# Fitting a nanobody to the polar and aromatic surface of a DUF4240 protein

The site on this DUF4240 domain-containing protein from Actinomycetes posed a mixed chemical problem. Its helices presented histidines, amides and arginines, which are costly to bury without hydrogen-bond partners, while neighboring loops exposed tyrosines, prolines and open backbone. The nanobody had to accommodate both. All structures and binding effects described here were computed, not measured in a laboratory.

Target sequence: MTQWEADGRDGETGRGAAGAGGDGAQPRDPRLAAELLRRMAEDQRLRQIPYDRWTEEIRAELRRIDEENTAWLKGVTQAHGWPGHSLVGREAATAAWLLAQHADHAFQDRARELLTTAVVAGDADPVHLAYLTDRCLTNFGEPQRYGTQYYDPGDGGGIRLYPVADPENLDSRRAALGLGPQAEYDARIRGETG

Starting nanobody: EVQLVESGGGLVQPGGSLRLSCAASGFTFSSYVMSWVRQAPGKGLEWIGVIGLGGGANYNPSLKSLVTISRDNSKNTLYLQMNSLRAEDTATYYCARQSPGDIYFSIFGLDIWGQGTTVTVSS

Numbering runs sequentially along each chain and follows no antibody scheme. At the start, CDR1 lay against target D104 to A106, CDR2 reached target F140 and Y162, and CDR3 spread from target Y51 and R63 to the Y150 to D152 loop. Each variant was built on and compared with the current lead, initially this starting design.

## V33R

Predicted affinity fell with V33R in CDR1. The valine had rested against target H105 and N139, with its backbone hydrogen-bonded to H105. The arginine variant could not be placed reliably, so a poor fit for the long, charged side chain was only an inference.

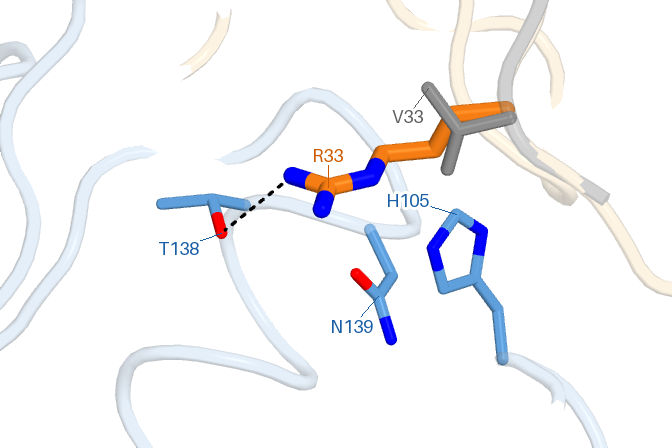
V33R near target H105, T138 and N139, with the old side chain gray, the new one orange and target residues blue. Throughout, dashed lines are the polar contacts of just the one model drawn; a bond that most other predictions lack is treated as absent in the text.

## F105E+D111T

The CDR3 pair F105E+D111T underperformed in silico. Binder F105 had nestled among target T138, Y151 and Y162, and the backbone of binder D111 had bonded to target R63. No dependable pose emerged. Putting a carboxylate among tyrosines was a plausible cost, but neither change was tested alone.

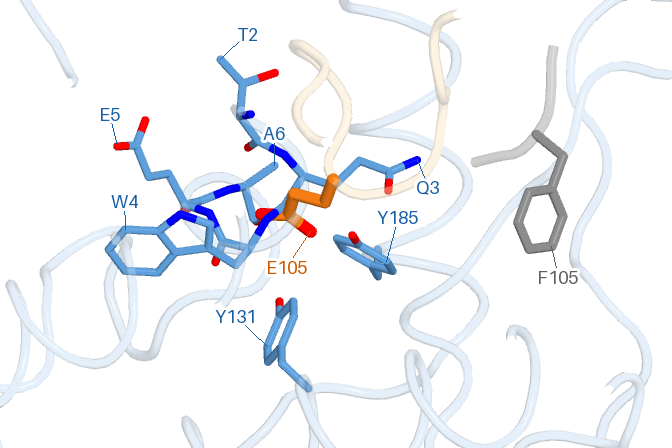
F105E, with the variant laid onto the earlier design's pose and target Q3, W4, Y131 and Y185 among the residues drawn.

## N58D

N58D in CDR2 was computed to be unfavorable. The asparagine had touched target Y162 and hydrogen-bonded to it. Aspartate has a similar shape but is charged and cannot donate a hydrogen bond, which may have suited that tyrosine poorly, although the new geometry was uncertain.

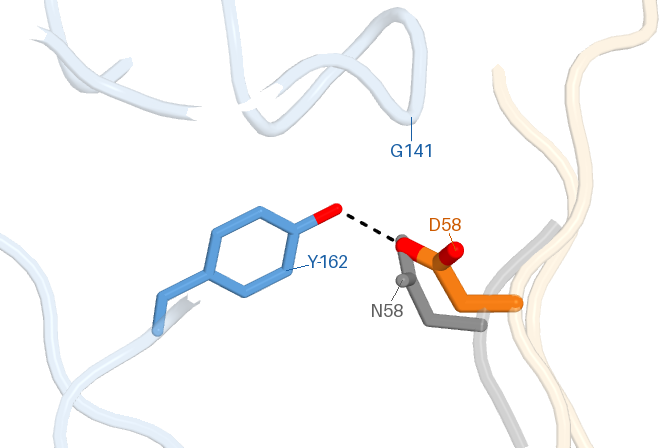
N58D beside target G141 and Y162.

## V33F+N58F

V33F+N58F, placing phenylalanines in CDR1 and CDR2, was inferior by the score. It replaced both the valine against target H105 and N139 and the asparagine against target Y162. With no trustworthy pose, this variant alone could not show which ring was responsible.

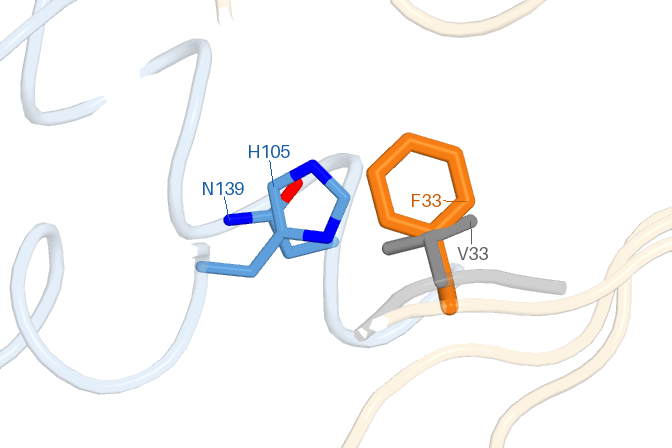
V33F beside target H105 and N139.

## P100Y

With P100Y in CDR3, predicted affinity decreased. The proline had fitted against target A103 and D104, its backbone bonding to target Q108. Tyrosine may have been too bulky for that spot, but the modelled complex was too uncertain to confirm it.

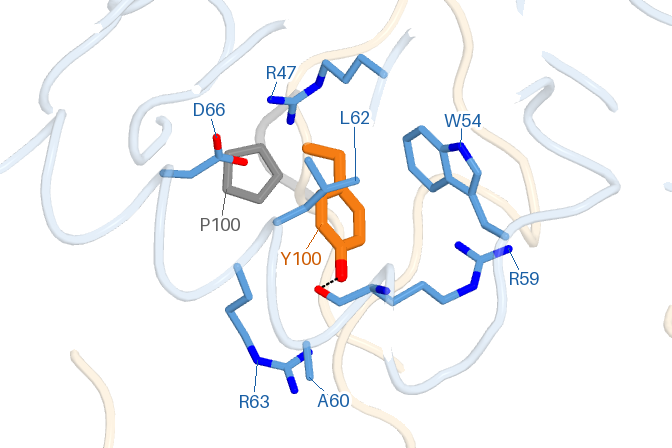
P100Y with target residues including R47, W54, R59 and R63.

## Y32F

Y32F in CDR1 left predicted affinity about level and was not kept. Either ring leaned on target D104, suggesting that the hydroxyl contributed little. A new backbone hydrogen bond from binder P100 to target R135 brought no net advantage.

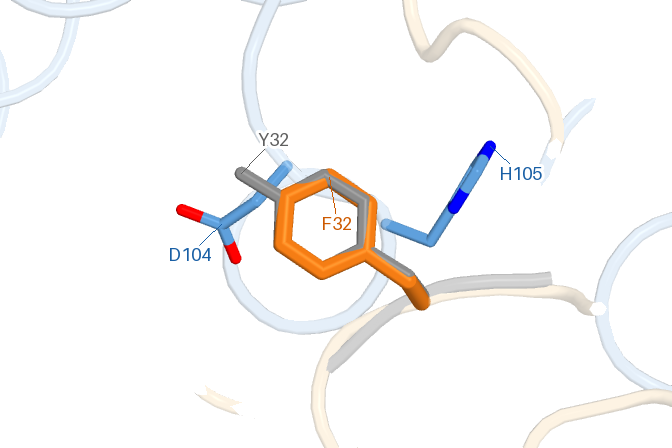
Y32F beside target D104 and H105.

## R97Q

R97Q in CDR3 roughly tied with the current lead in silico and was set aside. Glutamine removed a positive charge near target R63 but found no stable partner. The pose shifted: among other gains, binder D102 formed a salt bridge with target R47, while binder framework residue W47 left target Y151 and P153, and binder L53 lost its backbone bond to target N139. These effects may have cancelled.

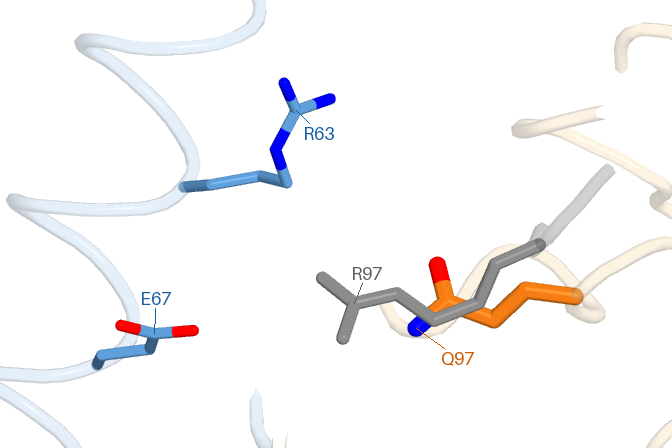
R97Q near target R63 and E67.

## N58F

Predicted affinity rose with N58F alone, and this variant became the current lead. The CDR2 position gave up its hydrogen bond to target Y162 but now packed against Y151 and P163 as well as Y162. Binder F105 also gained a backbone bond to target Y150. The tyrosine and proline patch apparently suited a broad nonpolar ring better than a small polar group. In hindsight, V33F was the likely liability in V33F+N58F.

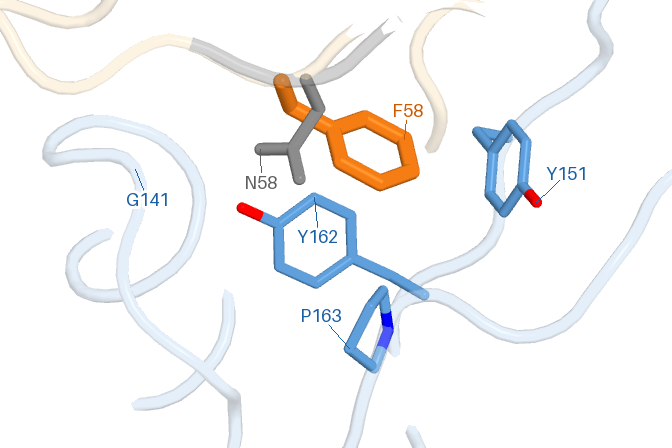
N58F among target G141, Y151, Y162 and P163.

## Q98S+I103L

Together, the CDR3 changes Q98S+I103L were computed to be unfavorable. Binder position 98 only grazed target H105 with either side chain. In the current lead, binder I103 touched target R135 and paired backbones with target Y150, whereas leucine held no lasting contact. Binder D102 also lost a hydrogen bond to target Y51. The contacts pointed toward position 103, though the pair did not isolate it.

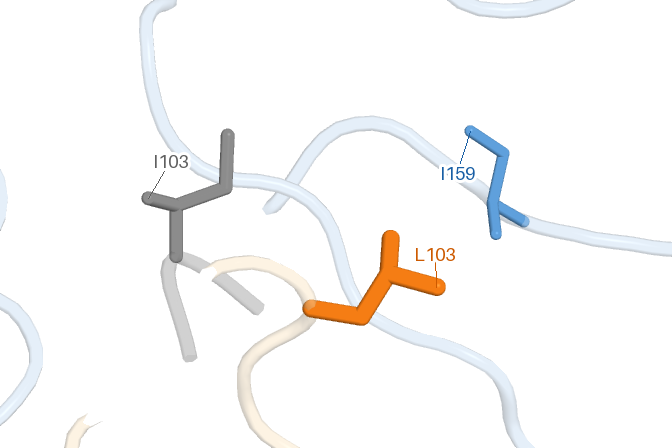
I103L near target I159, with the old binder laid onto the new pose.

## V33Q

V33Q was about neutral by the score, so valine stayed. Glutamine remained against target N139 and hydrogen-bonded to the backbone of target T138, but let go of H105. Binder S31 lost its hold on target D104 to A106, while new contacts included a backbone bond between binder G54 and target F140. It looked like an even trade.

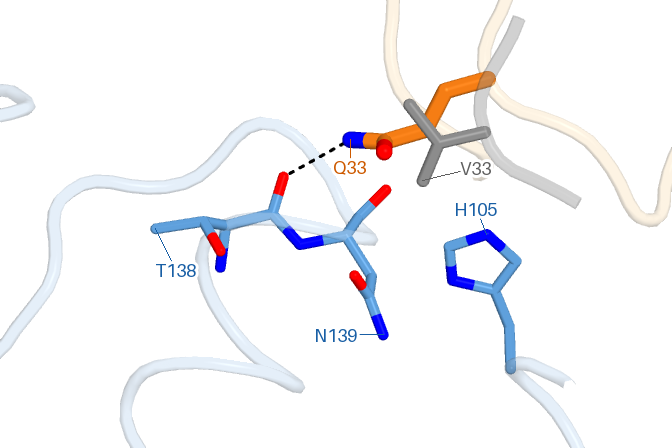
V33Q beside target H105, T138 and N139.

## V33H+I112E

Predicted affinity fell sharply with V33H+I112E. The changes removed the CDR1 valine from target H105 and N139 and the CDR3 isoleucine from target R63. Glutamate could in principle have paired with that arginine, but no reliable pose was found, and the loss could not be assigned to either change.

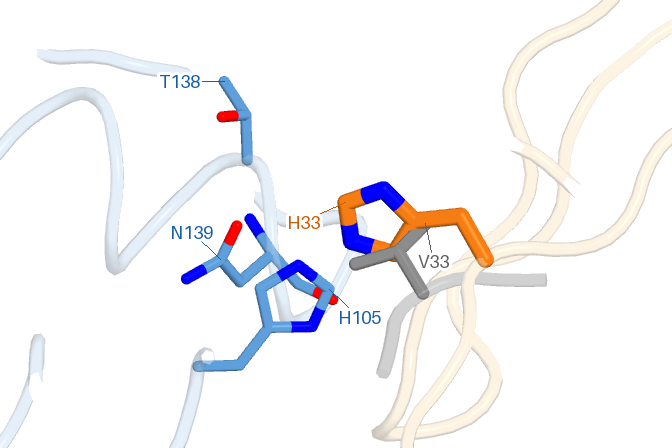
V33H beside target H105, T138 and N139.

## S31G+L53I

S31G+L53I performed much like the current lead in silico and was not carried forward. In CDR1, glycine lost the serine's backbone bonds to target H105 and A106. In CDR2, isoleucine preserved the leucine's packing against target H105 and F140 and its backbone bond to N139. CDR1 loosened further, but new CDR3 contacts, including binder F108 against target D52 and D152, may have compensated.

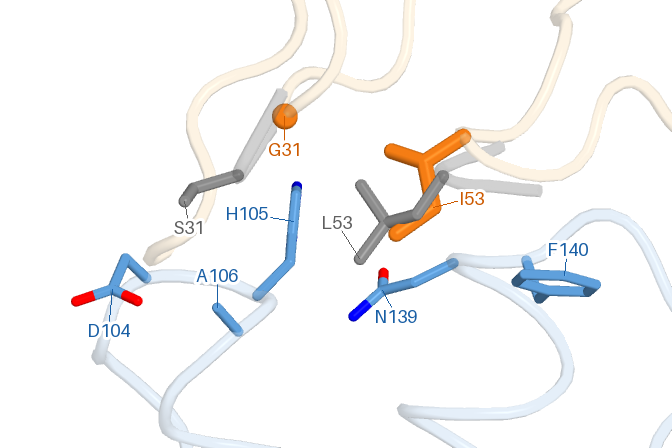
S31G and L53I with target D104, H105, A106, N139 and F140.

## V33A

V33A underperformed the current lead in silico. Alanine kept the backbone hydrogen bond to target H105 but no longer packed against H105 or N139. The two extra methyl groups of valine therefore seemed to fill useful space.

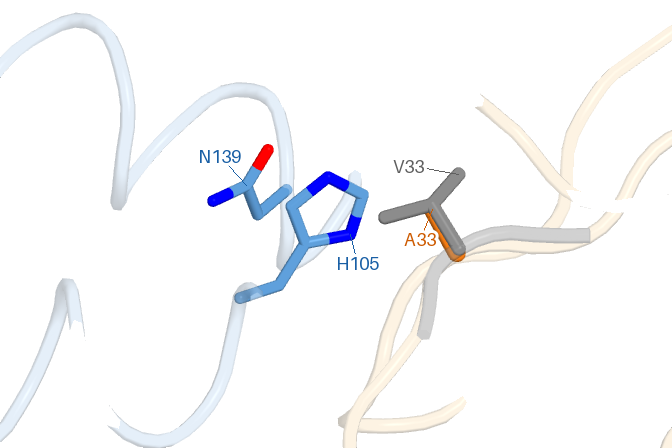
V33A beside target H105 and N139.

## P100S

Predicted affinity hardly moved with P100S, and proline was retained. In the current lead it lay against target H102 and A103. Serine hydrogen-bonded to the backbones of both and touched target H102 and H105, while binder D102 lost its bond to target Y51. Taken with P100Y, this suggested that compactness mattered more here than the proline ring itself.

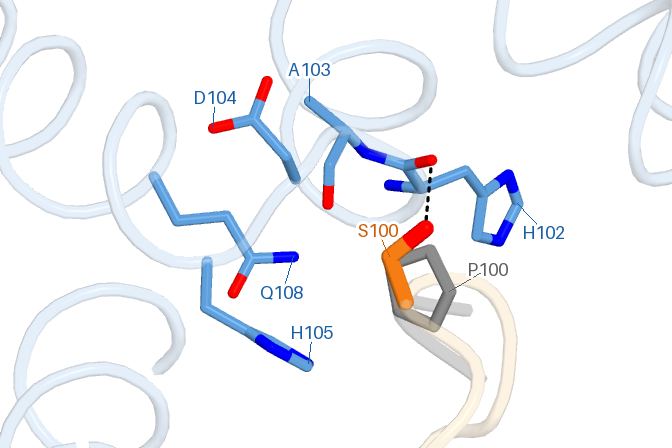
P100S with target H102 to H105 and Q108.

## V33R

V33R, now on the lead carrying N58F, was inferior by the score. Arginine kept the valine's contacts with target H105 and N139 and even added a hydrogen bond to H105. However, binder S31 and P100 lost packing against target D104 and A103 respectively, and binder F105 lost its backbone bond to target Y150. Accommodating the arginine apparently disturbed the wider interface.

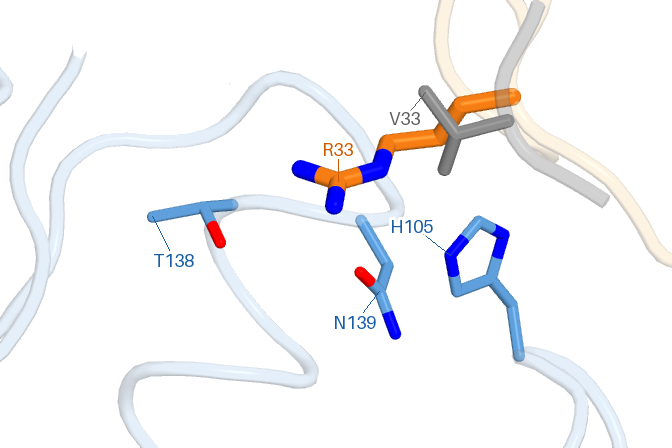
V33R beside target H105, T138 and N139.

## Y104G+F108Y

Predicted affinity increased greatly with Y104G+F108Y in CDR3, making this variant the current lead. Binder Y104 had covered target Y150 to D152 and I159, whereas glycine barely reached the target. Neighboring binder I103 now packed against target Y150 and I159, and the backbone of binder G101 bonded to target R135, although binder D102 lost its bond to target Y51.

At binder position 108, tyrosine stayed against target Y51 and added contact with D152, while its backbone hydrogen bond moved from target Y51 to R59. Glycine may have given the loop room and flexibility to reseat, and the more polar ring may have suited the nearby aspartate. Neither was tested alone, so the gain belonged to the pair.

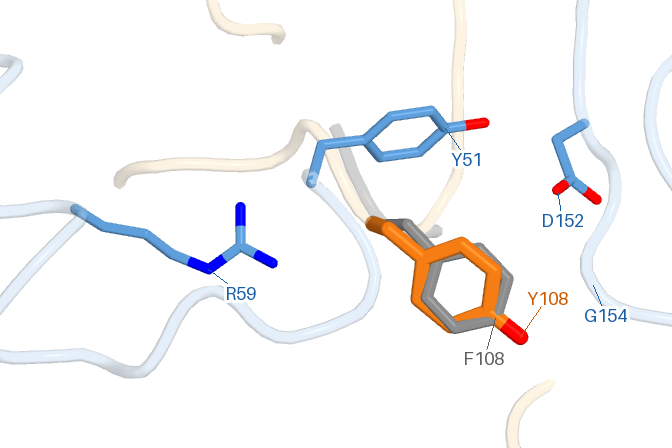
F108Y with target Y51, R59, D152 and G154.

## What this target wants from a binder

The best design carried N58F+Y104G+F108Y. It was far superior to the start by the score, and its interface was predicted with moderate confidence.

Final sequence: EVQLVESGGGLVQPGGSLRLSCAASGFTFSSYVMSWVRQAPGKGLEWIGVIGLGGGAFYNPSLKSLVTISRDNSKNTLYLQMNSLRAEDTATYYCARQSPGDIGFSIYGLDIWGQGTTVTVSS

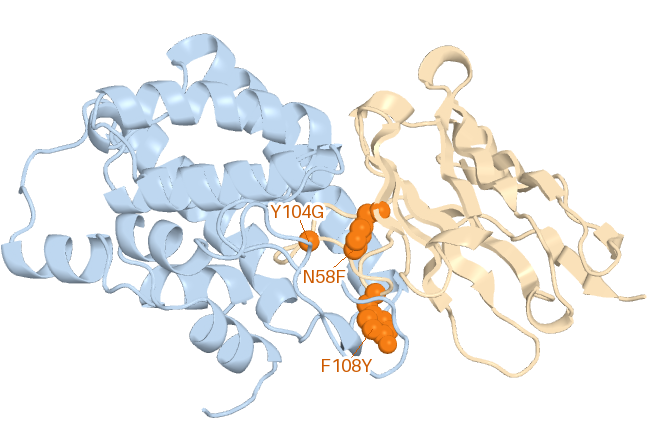
The whole final complex, with the target pale blue, the binder pale orange and side chains that differ from the start as orange spheres.

The predictions favored nonpolar side chains against the target's tyrosine-rich loops. The clearest case was phenylalanine at binder position 58, against target Y151, Y162 and P163. Binder I103 and F105 added packing nearby, and the CDR3 backbone paired with target Y150 and D152. Glycine at binder position 104 and tyrosine at 108 were favored as a combination.

Around target H105, the predictions favored modest size. Nothing tried surpassed valine at binder position 33: glutamine was tolerated, but alanine and arginine were unfavorable, as were pairs that put a ring there. Binder position 100 accepted proline or serine but not tyrosine. The predictions also argued against aspartate at binder position 58 and against the pairs that replaced binder I103 or F105. An added hydrogen bond or salt bridge was not enough to raise predicted affinity when the variant gave up as much elsewhere.